# Minibinder variants against the Kineococcus Death-on-curing protein

The target was the Death-on-curing protein from Kineococcus.

Target sequence: MIRPVRYLTVGDLVRFTAIFPDGPYDVRDAGLLALAAERPQLQVLGRDAYPDLPRKAAALLHSIVRTRPLVDGNERTALLAALAMLHLNGTGVAATSARAGLALTRDVAEGTLDDVPEIAARLTRLVERGVSD

Starting minibinder sequence: GAKEYFRELKKLVKKAKKATEKDEIASILFEILEVISELVKSDEVEEDDFDKLLLIWYELGVYLFLVSKTNPSILELYKILRRLSKVIYKYTGN

This is the structural model for those sequences.
Amino acid sequence: MIRPVRYLTVGDLVRFTAIFPDGPYDVRDAGLLALAAERPQLQVLGRDAYPDLPRKAAALLHSIVRTRPLVDGNERTALLAALAMLHLNGTGVAATSARAGLALTRDVAEGTLDDVPEIAARLTRLVERGVSD
Amino acid sequence: GAKEYFRELKKLVKKAKKATEKDEIASILFEILEVISELVKSDEVEEDDFDKLLLIWYELGVYLFLVSKTNPSILELYKILRRLSKVIYKYTGN
């Protein structure tokens, strides 16, 4: 029996902006932030547009990075939100490299990585690679 | 320099290990995040240690979020802090 996915809210995304030492970052566009929060649960023709947790997290990251709903800190917030969503839903994995995670978000921001399934694959590799004690 | 920031982190880690209340833990973790963010701006930290510090920073950020949403295990926090302590020791010698 698959448990329902728990999704991040707009309030959760705003709270992430306060974690950063030069934050909290101002919201540039509340509508775009709300759309980013809703994207992971989007349904098309009665089916989830993003059918598994990695793709849901990737869609969230992609939306924040590409639409830039914050004045600053969009890439850091996007990465933190994606990781938090994975943890919230019981994956229990830690990212293996902060540099790799930031490189992923930069590739999305620059447009060289734009495919949600491909972003999901990179997120999966990020959290599955050898975690040191 | 970077050594002074690592000494501050050492104090904060000790404080976090003694804390028992959620609000106290969250406050200390926020302070740790602030000090790490200053260290990652420094050019006195080795490249591999930058990556470890940034990873720890994200892990603590997720833990801090989970404190507000669930009741995460304190043992998970201690695992993260142990990894932080290894980096601290490298730069302070104790």

Every structure and binding outcome here came from prediction, and none was measured.

## Trial 1: L55Y

Within the binder, the L55Y change was predicted to decrease affinity for the target. Leu55, on the binder's third helix, had rested against Ala95 and Thr96 in a target loop. The tyrosine variant could not be placed reliably on the target, so its contacts were unknown, but the ring may have been too bulky so close to the loop. The starting design remained the incumbent, the best design so far.

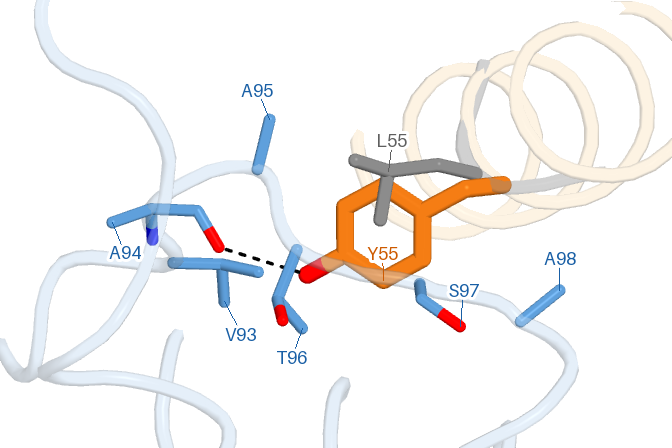
L55Y beside target residues Val93 to Ala98, with the old side chain in gray, the new one in orange and the target's residues in blue. The close-ups each come from a single predicted structure, whose polar contacts are dashed; only those that persist from model to model count as bonds in the text.

## Trial 2: F65S

The complex formed by the target and the binder bearing F65S was predicted to be far looser than with the incumbent. Phe65, on helix 3, had lain against the target's Leu8, Asp12, Phe16 and Ala84. With serine, no dependable binding arrangement emerged. A small polar side chain probably could not replace an aromatic ring on this mostly nonpolar patch, and Phe65 was kept.

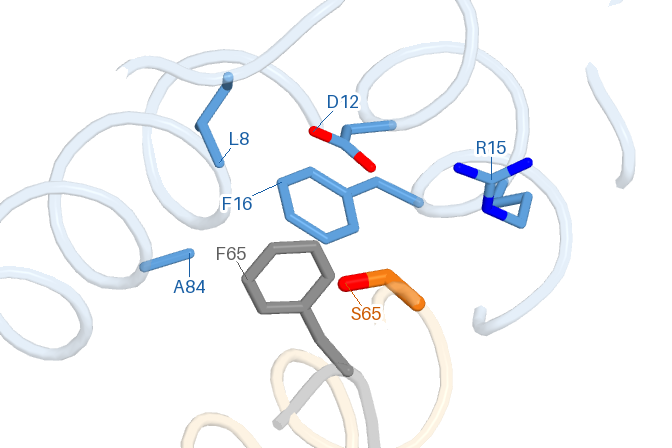
F65S with target residues Leu8, Asp12, Arg15, Phe16 and Ala84.

## Trial 3: E47D

The binder with E47D was a comparable hit to the incumbent in the prediction. Glu47, on helix 3, had formed a salt bridge with the target's Arg99, whereas Asp47 met the same residue through a backbone hydrogen bond. The shorter acid lost the ion pair at no evident cost, suggesting that it had contributed little. The change was not adopted.

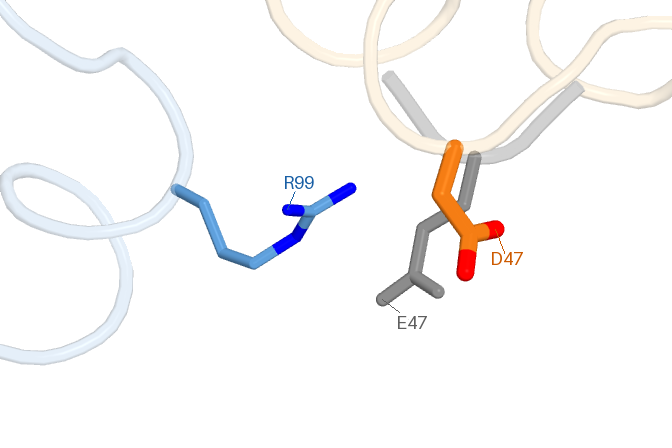
E47D next to target residue Arg99.

## Trial 4: R83H

The R83H change left the binder's computed affinity about where it was. Arg83, on helix 4, had only grazed the target's Ser132, and histidine made no lasting contact. Elsewhere, binder Leu55 picked up target Ser97 and Ala98, and binder Tyr58 reached target Phe20, while binder Phe30 lost target Ile19. These shifts brought no net benefit, and Arg83 stayed.

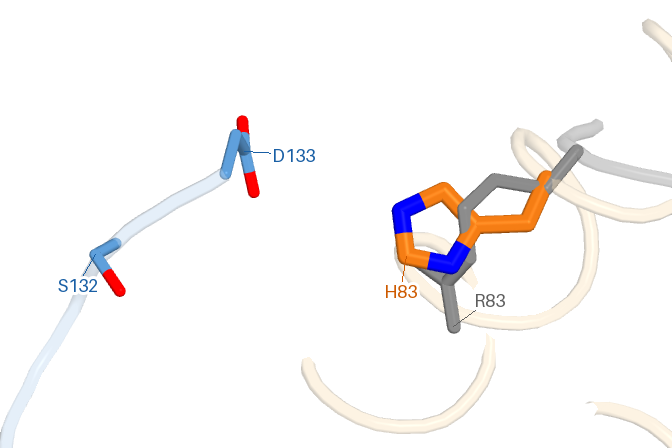
R83H with target residues Ser132 and Asp133.

## Trial 5: V62Y

With V62Y in the binder, the complex was expected to be looser than with the incumbent. Val62, on helix 3, had fitted against Leu83, Ala84 and His87 on a target helix. The variant's position on the target was uncertain. A space suited to compact valine plausibly had no room for a long phenolic side chain, and the change was dropped.

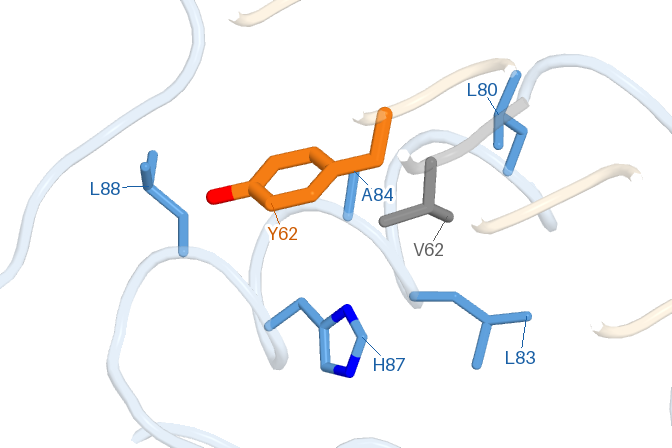
V62Y among target residues Leu80, Leu83, Ala84, His87 and Leu88.

## Trial 6: R82K

The binder carrying R82K was modelled as a hit on a par with the incumbent. Arg82, on helix 4, had made marginal contact with the target's Asp133, and lysine kept the positive charge without engaging the target consistently. That contact appeared dispensable, and the incumbent stood.

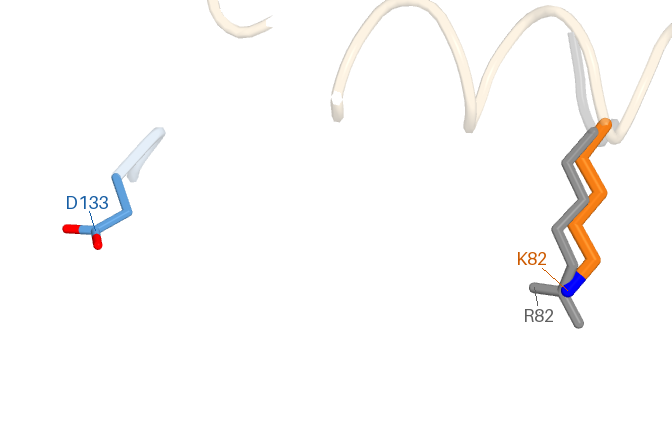
R82K with target residue Asp133.

## Trial 7: Y58R

Introducing Y58R lowered the binder's predicted affinity for the target. Tyr58, on helix 3, had nestled against the target's Leu79, Leu80 and Leu83. The arginine variant gave no trustworthy bound structure. A cluster of leucines offers nothing to balance a buried charge, so arginine was probably a poor substitute for the ring, and Tyr58 was retained.

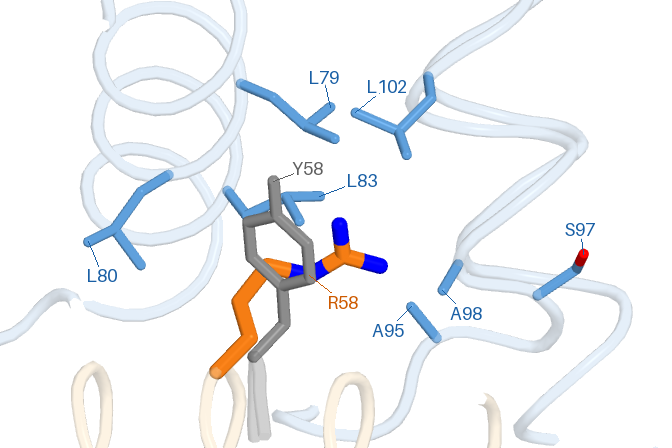
Y58R with target residues including Leu79, Leu80, Leu83 and Ala98.

## Trial 8: L55S

The complex between the target and the binder bearing L55S was predicted to be far tighter than with the incumbent. Where leucine had leaned on target Ala95 and Thr96, serine hydrogen-bonded to the backbone of target Thr96 and Ala98. Binder Glu76 also gained a hydrogen bond to target His87.

Taken with the result for tyrosine, this suggested that a smaller side chain let the target loop settle against helix 3. This trial alone could not separate relief of crowding from the new hydrogen bonds. L55S was carried forward.

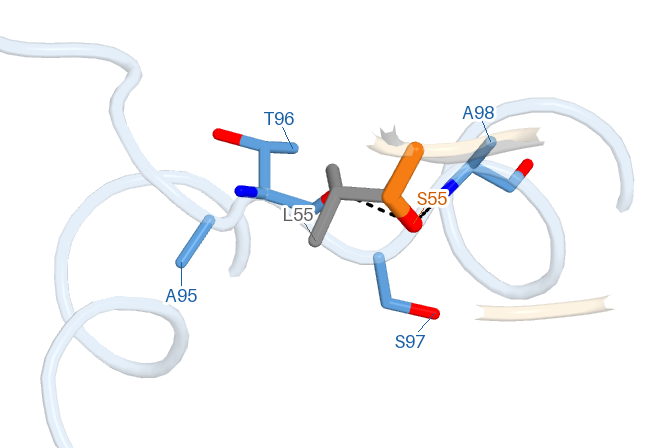
L55S beside target residues Ala95, Thr96, Ser97 and Ala98.

## Trial 9: L64I

The binder with L64I came out as a stronger predicted hit than the incumbent. Neither leucine nor isoleucine at this helix 3 position held a persistent contact with the target. Binder Glu59 traded its packing against target Ala94 for a hydrogen bond to the backbone of target Thr96, and binder Lys69 came near target Arg15, a normally unfavorable pairing of like charges.

The contacts did not clearly explain the gain, although the differently branched side chain may have adjusted how the helix sat. L64I joined L55S in the incumbent.

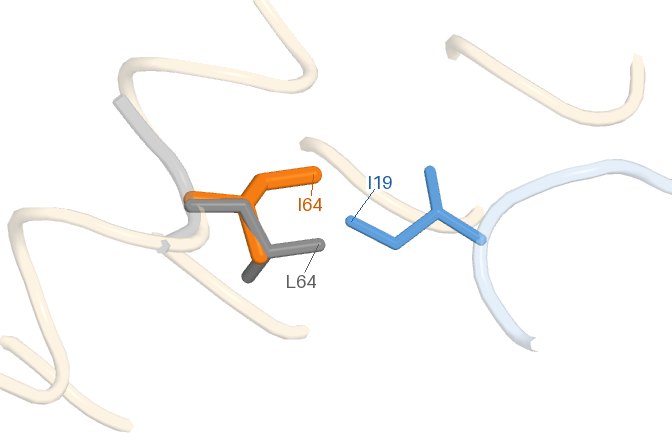
L64I with target residue Ile19.

## Trial 10: F65Y+K79L

Together, the F65Y+K79L changes decreased the binder's modelled affinity. Tyr65 kept the contacts of phenylalanine with target Leu8, Asp12, Phe16 and Ala84, and added packing against Leu88 and a hydrogen bond to Asp12. Binder position 79, on helix 4, had no stable target contact as lysine or leucine.

The added contacts did not account for the loss. Stripping water from the hydroxyl may have cost more than its bond returned, or Leu79 may have disturbed the binder itself. The two effects could not be separated, and neither change was kept.

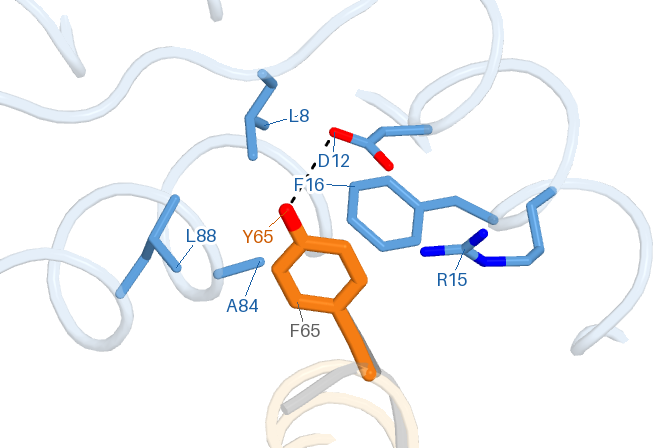
F65Y with target residues Leu8, Asp12, Arg15, Phe16, Ala84 and Leu88.

## Trial 11: W57F

With W57F, the binder was expected to form a far tighter complex than the incumbent did. Trp57, on helix 3, had covered the target's Ile19 and Phe20. Phenylalanine kept both and also reached target Pro21, while binder Ile64 came to rest on target Ile19.

The smaller ring seemed to fit better on this nonpolar surface, where a target helix gives way to a loop, and perhaps allowed its neighbors to close in. W57F was carried forward with L55S and L64I.

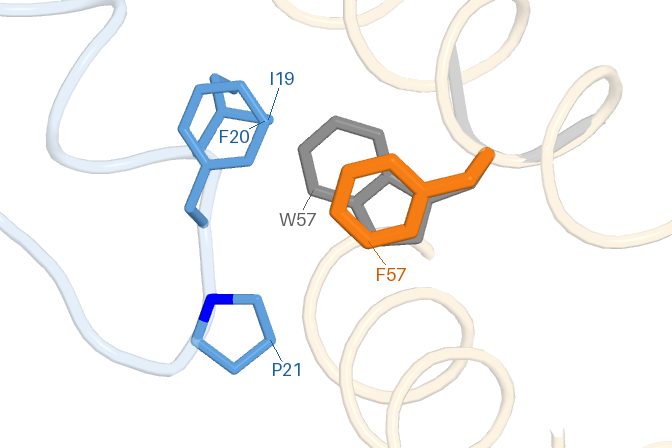
W57F beside target residues Ile19, Phe20 and Pro21.

## Trial 12: L66G

The binder with L66G was computed to be a far weaker hit than the incumbent. Leu66, on helix 3, had sat against target His87 and Leu88, and glycine maintained neither contact. Binder Phe65 also lost its contact with target Leu88, although binder Glu76 gained a hydrogen bond to target His87.

Removing the side chain probably left nonpolar surface uncovered, and glycine's flexibility may also have destabilized the helix. Leu66 was kept.

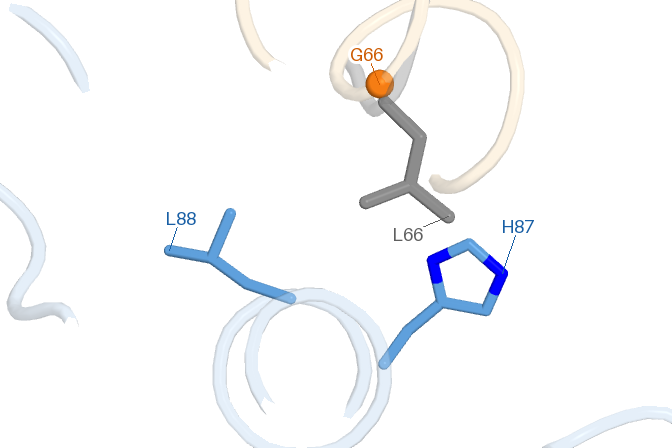
L66G with target residues His87 and Leu88.

## Trial 13: S55G

Within the binder, S55G did not appreciably alter predicted affinity. The hydrogen bonds from Ser55 to the backbone of target Thr96 and Ala98 gave way to glancing contact with those residues. Since glycine did about as well without a hydroxyl, the earlier gain from L55S probably owed more to removing bulk than to hydrogen bonding. Ser55 remained in the incumbent.

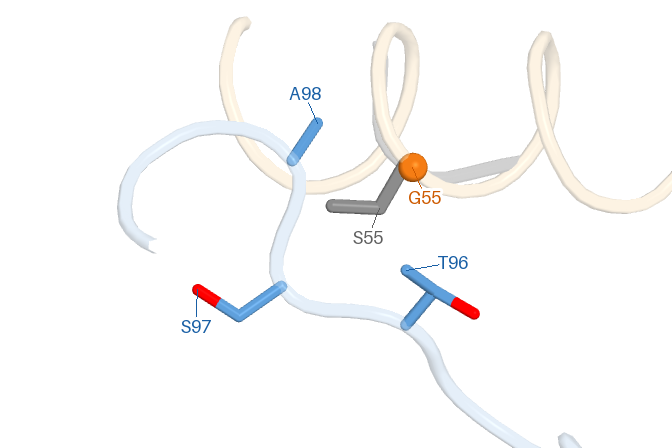
S55G beside target residues Thr96, Ser97 and Ala98.

## Trial 14: E59F

The modelled complex with the binder bearing E59F was about as tight as with the incumbent. Glu59, on helix 3, had hydrogen-bonded to the backbone of target Thr96, whereas phenylalanine lay along target Val93, Ala94 and Thr96. Backbone hydrogen bonds also appeared between binder Glu47 and target Arg99, and between binder Arg83 and target Ala94. The new interactions may simply have offset the lost one, and the change was not taken up.

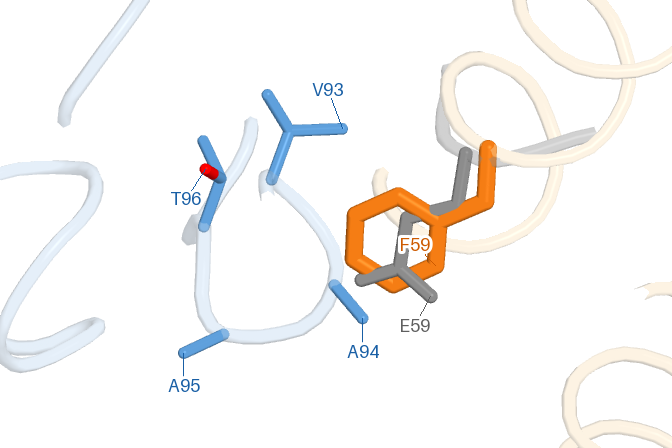
E59F with target residues Val93, Ala94, Ala95 and Thr96.

## Trial 15: F50K+E59Q

The binder with F50K+E59Q was predicted to be a stronger hit than the incumbent. Position 50, on helix 3, made no regular contact with the target before or after. In place of the glutamate's bond to target Thr96, Gln59 hydrogen-bonded to the backbone of target Val93 and lay against Val93, Ala94 and Ala95. Binder Glu47 gained a backbone hydrogen bond to target Arg99, while binder Ser55 lost its bond to target Ala98.

A neutral amide is easier to bury than a carboxylate and can donate a hydrogen bond to a backbone carbonyl, which may have suited this loop. Neither change was tried alone, however, so the credit belonged to the pair. Both were carried forward.

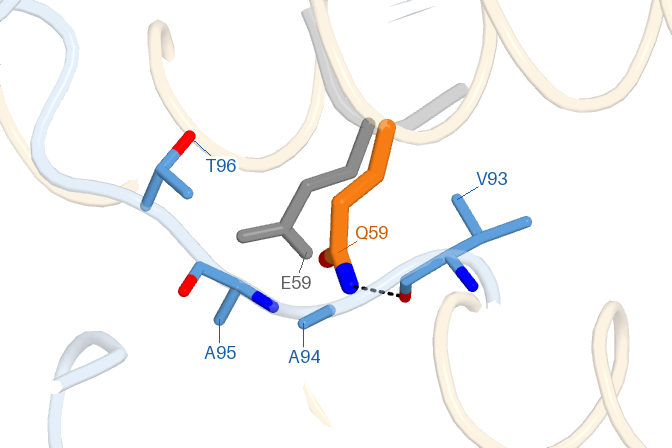
E59Q with target residues Val93, Ala94, Ala95 and Thr96.

## Trial 16: L66Y

The L66Y change reduced the binder's expected affinity for the target. Tyrosine preserved the contacts of leucine with target His87 and Leu88, hydrogen-bonded to their backbone and extended to target Val93. These contacts alone did not explain the decline. Alongside the glycine result, it suggested that this site favored a medium-sized aliphatic side chain, and Leu66 stayed.

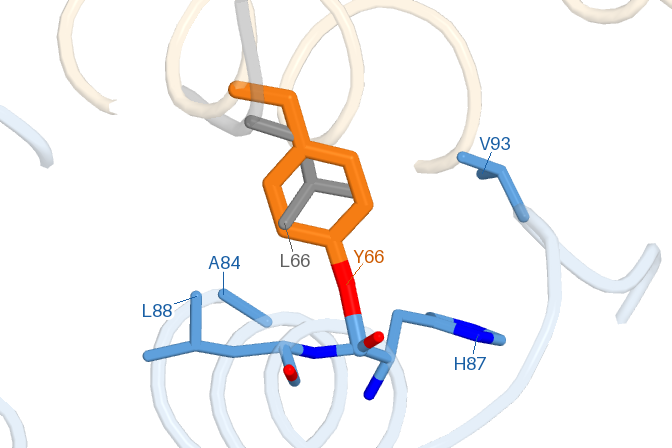
L66Y among target residues Ala84, His87, Leu88 and Val93.

## Trial 17: E34S

The complex formed with the E34S binder was predicted to be about as tight as the incumbent's. Glu34, on helix 2, had rested on the target's Pro21, which the shorter serine only brushed. That packing appeared to add little, and the change was set aside.

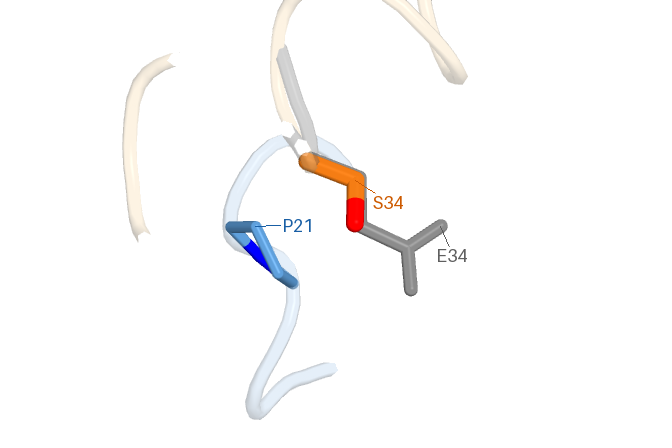
E34S next to target residue Pro21.

## Trial 18: K52R

The binder with K52R was, by computation, a comparable hit to the incumbent. Lys52, on helix 3, had skimmed Ser132 and Asp133 at the end of the target chain, and arginine found no steady partner. A chain end is often mobile and may have offered little to hold. Lys52 was retained.

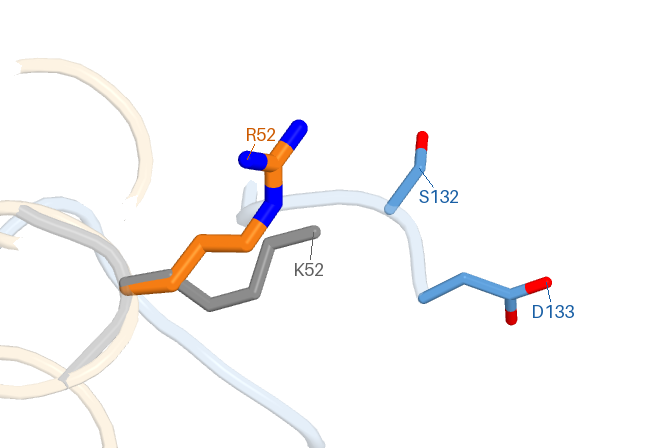
K52R with target residues Ser132 and Asp133.

## Trial 19: Y58I

Within the binder, the Y58I change decreased predicted affinity. In the incumbent, Tyr58 had contacted target Phe20, Leu79, Leu80, Leu83 and Ala98 and hydrogen-bonded to the backbone of target Arg76. Isoleucine kept only the contact with Ala98, and the backbone hydrogen bond between binder Glu47 and target Arg99 also disappeared.

Neither a long, charged arginine nor a short, nonpolar isoleucine had matched tyrosine. The pocket therefore seemed to favor the reach and flat surface of the ring, possibly along with its hydroxyl. Tyr58 was kept.

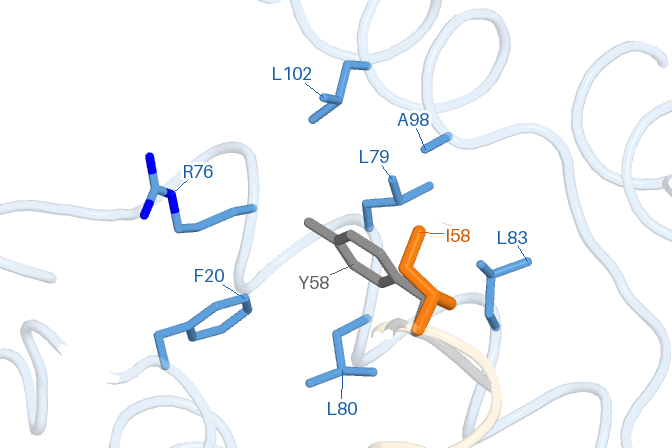
Y58I with target residues Phe20, Arg76, Leu79, Leu80, Leu83, Ala98 and Leu102.

## The final design: F50K+L55S+W57F+E59Q+L64I

The best design overall was the incumbent established in trial 15. It was predicted to bind far better than the starting design, and its interface was modelled with confidence.

Final sequence: GAKEYFRELKKLVKKAKKATEKDEIASILFEILEVISELVKSDEVEEDDKDKLLSIFYQLGVYIFLVSKTNPSILELYKILRRLSKVIYKYTGN

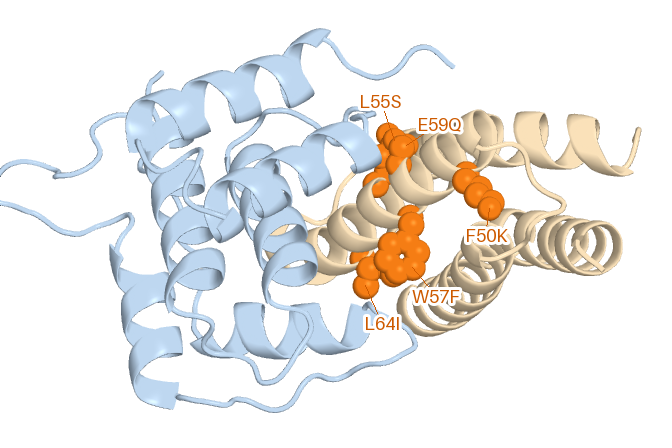
The whole final complex, with the target in pale blue, the binder in pale orange and the side chains that differ from the start as orange spheres.

## What the target wanted from a binder

The predictions favored an interface carried by the binder's third helix, with closely fitted, largely nonpolar side chains. Binder Tyr58 occupied the pocket around target Leu79, Leu80 and Leu83, and compact Val62 met target Leu83, Ala84 and His87. Binder Phe65 covered the patch around target Leu8 and Phe16, while Leu66 lay against target His87 and Leu88. At binder position 57, phenylalanine was much preferred to tryptophan against target Ile19, Phe20 and Pro21. Isoleucine was preferred to leucine at 64, for less clear reasons.

Along the target loop from Val93 to Ser97, the predictions favored a small residue at binder position 55, with serine and glycine serving about equally. Binder position 59 was more tolerant, and glutamine there was favored in combination with Lys50. The final binder also kept a hydrogen bond from Asp51 to the backbone of target Arg99 and a salt bridge from Lys69 to target Asp12, though neither position was varied. The changes tried at binder positions 34, 47, 52, 82 and 83 made little difference.

The predictions argued against bulk at binder positions 55 and 62, against replacing the ring at 58 with a charged or shorter side chain, and most strongly against cutting back Phe65 or Leu66. Tyrosine at 66, or at 65 together with K79L, added hydrogen bonds yet lowered predicted affinity, so a side chain of fitting size and character appeared to matter more than extra contacts.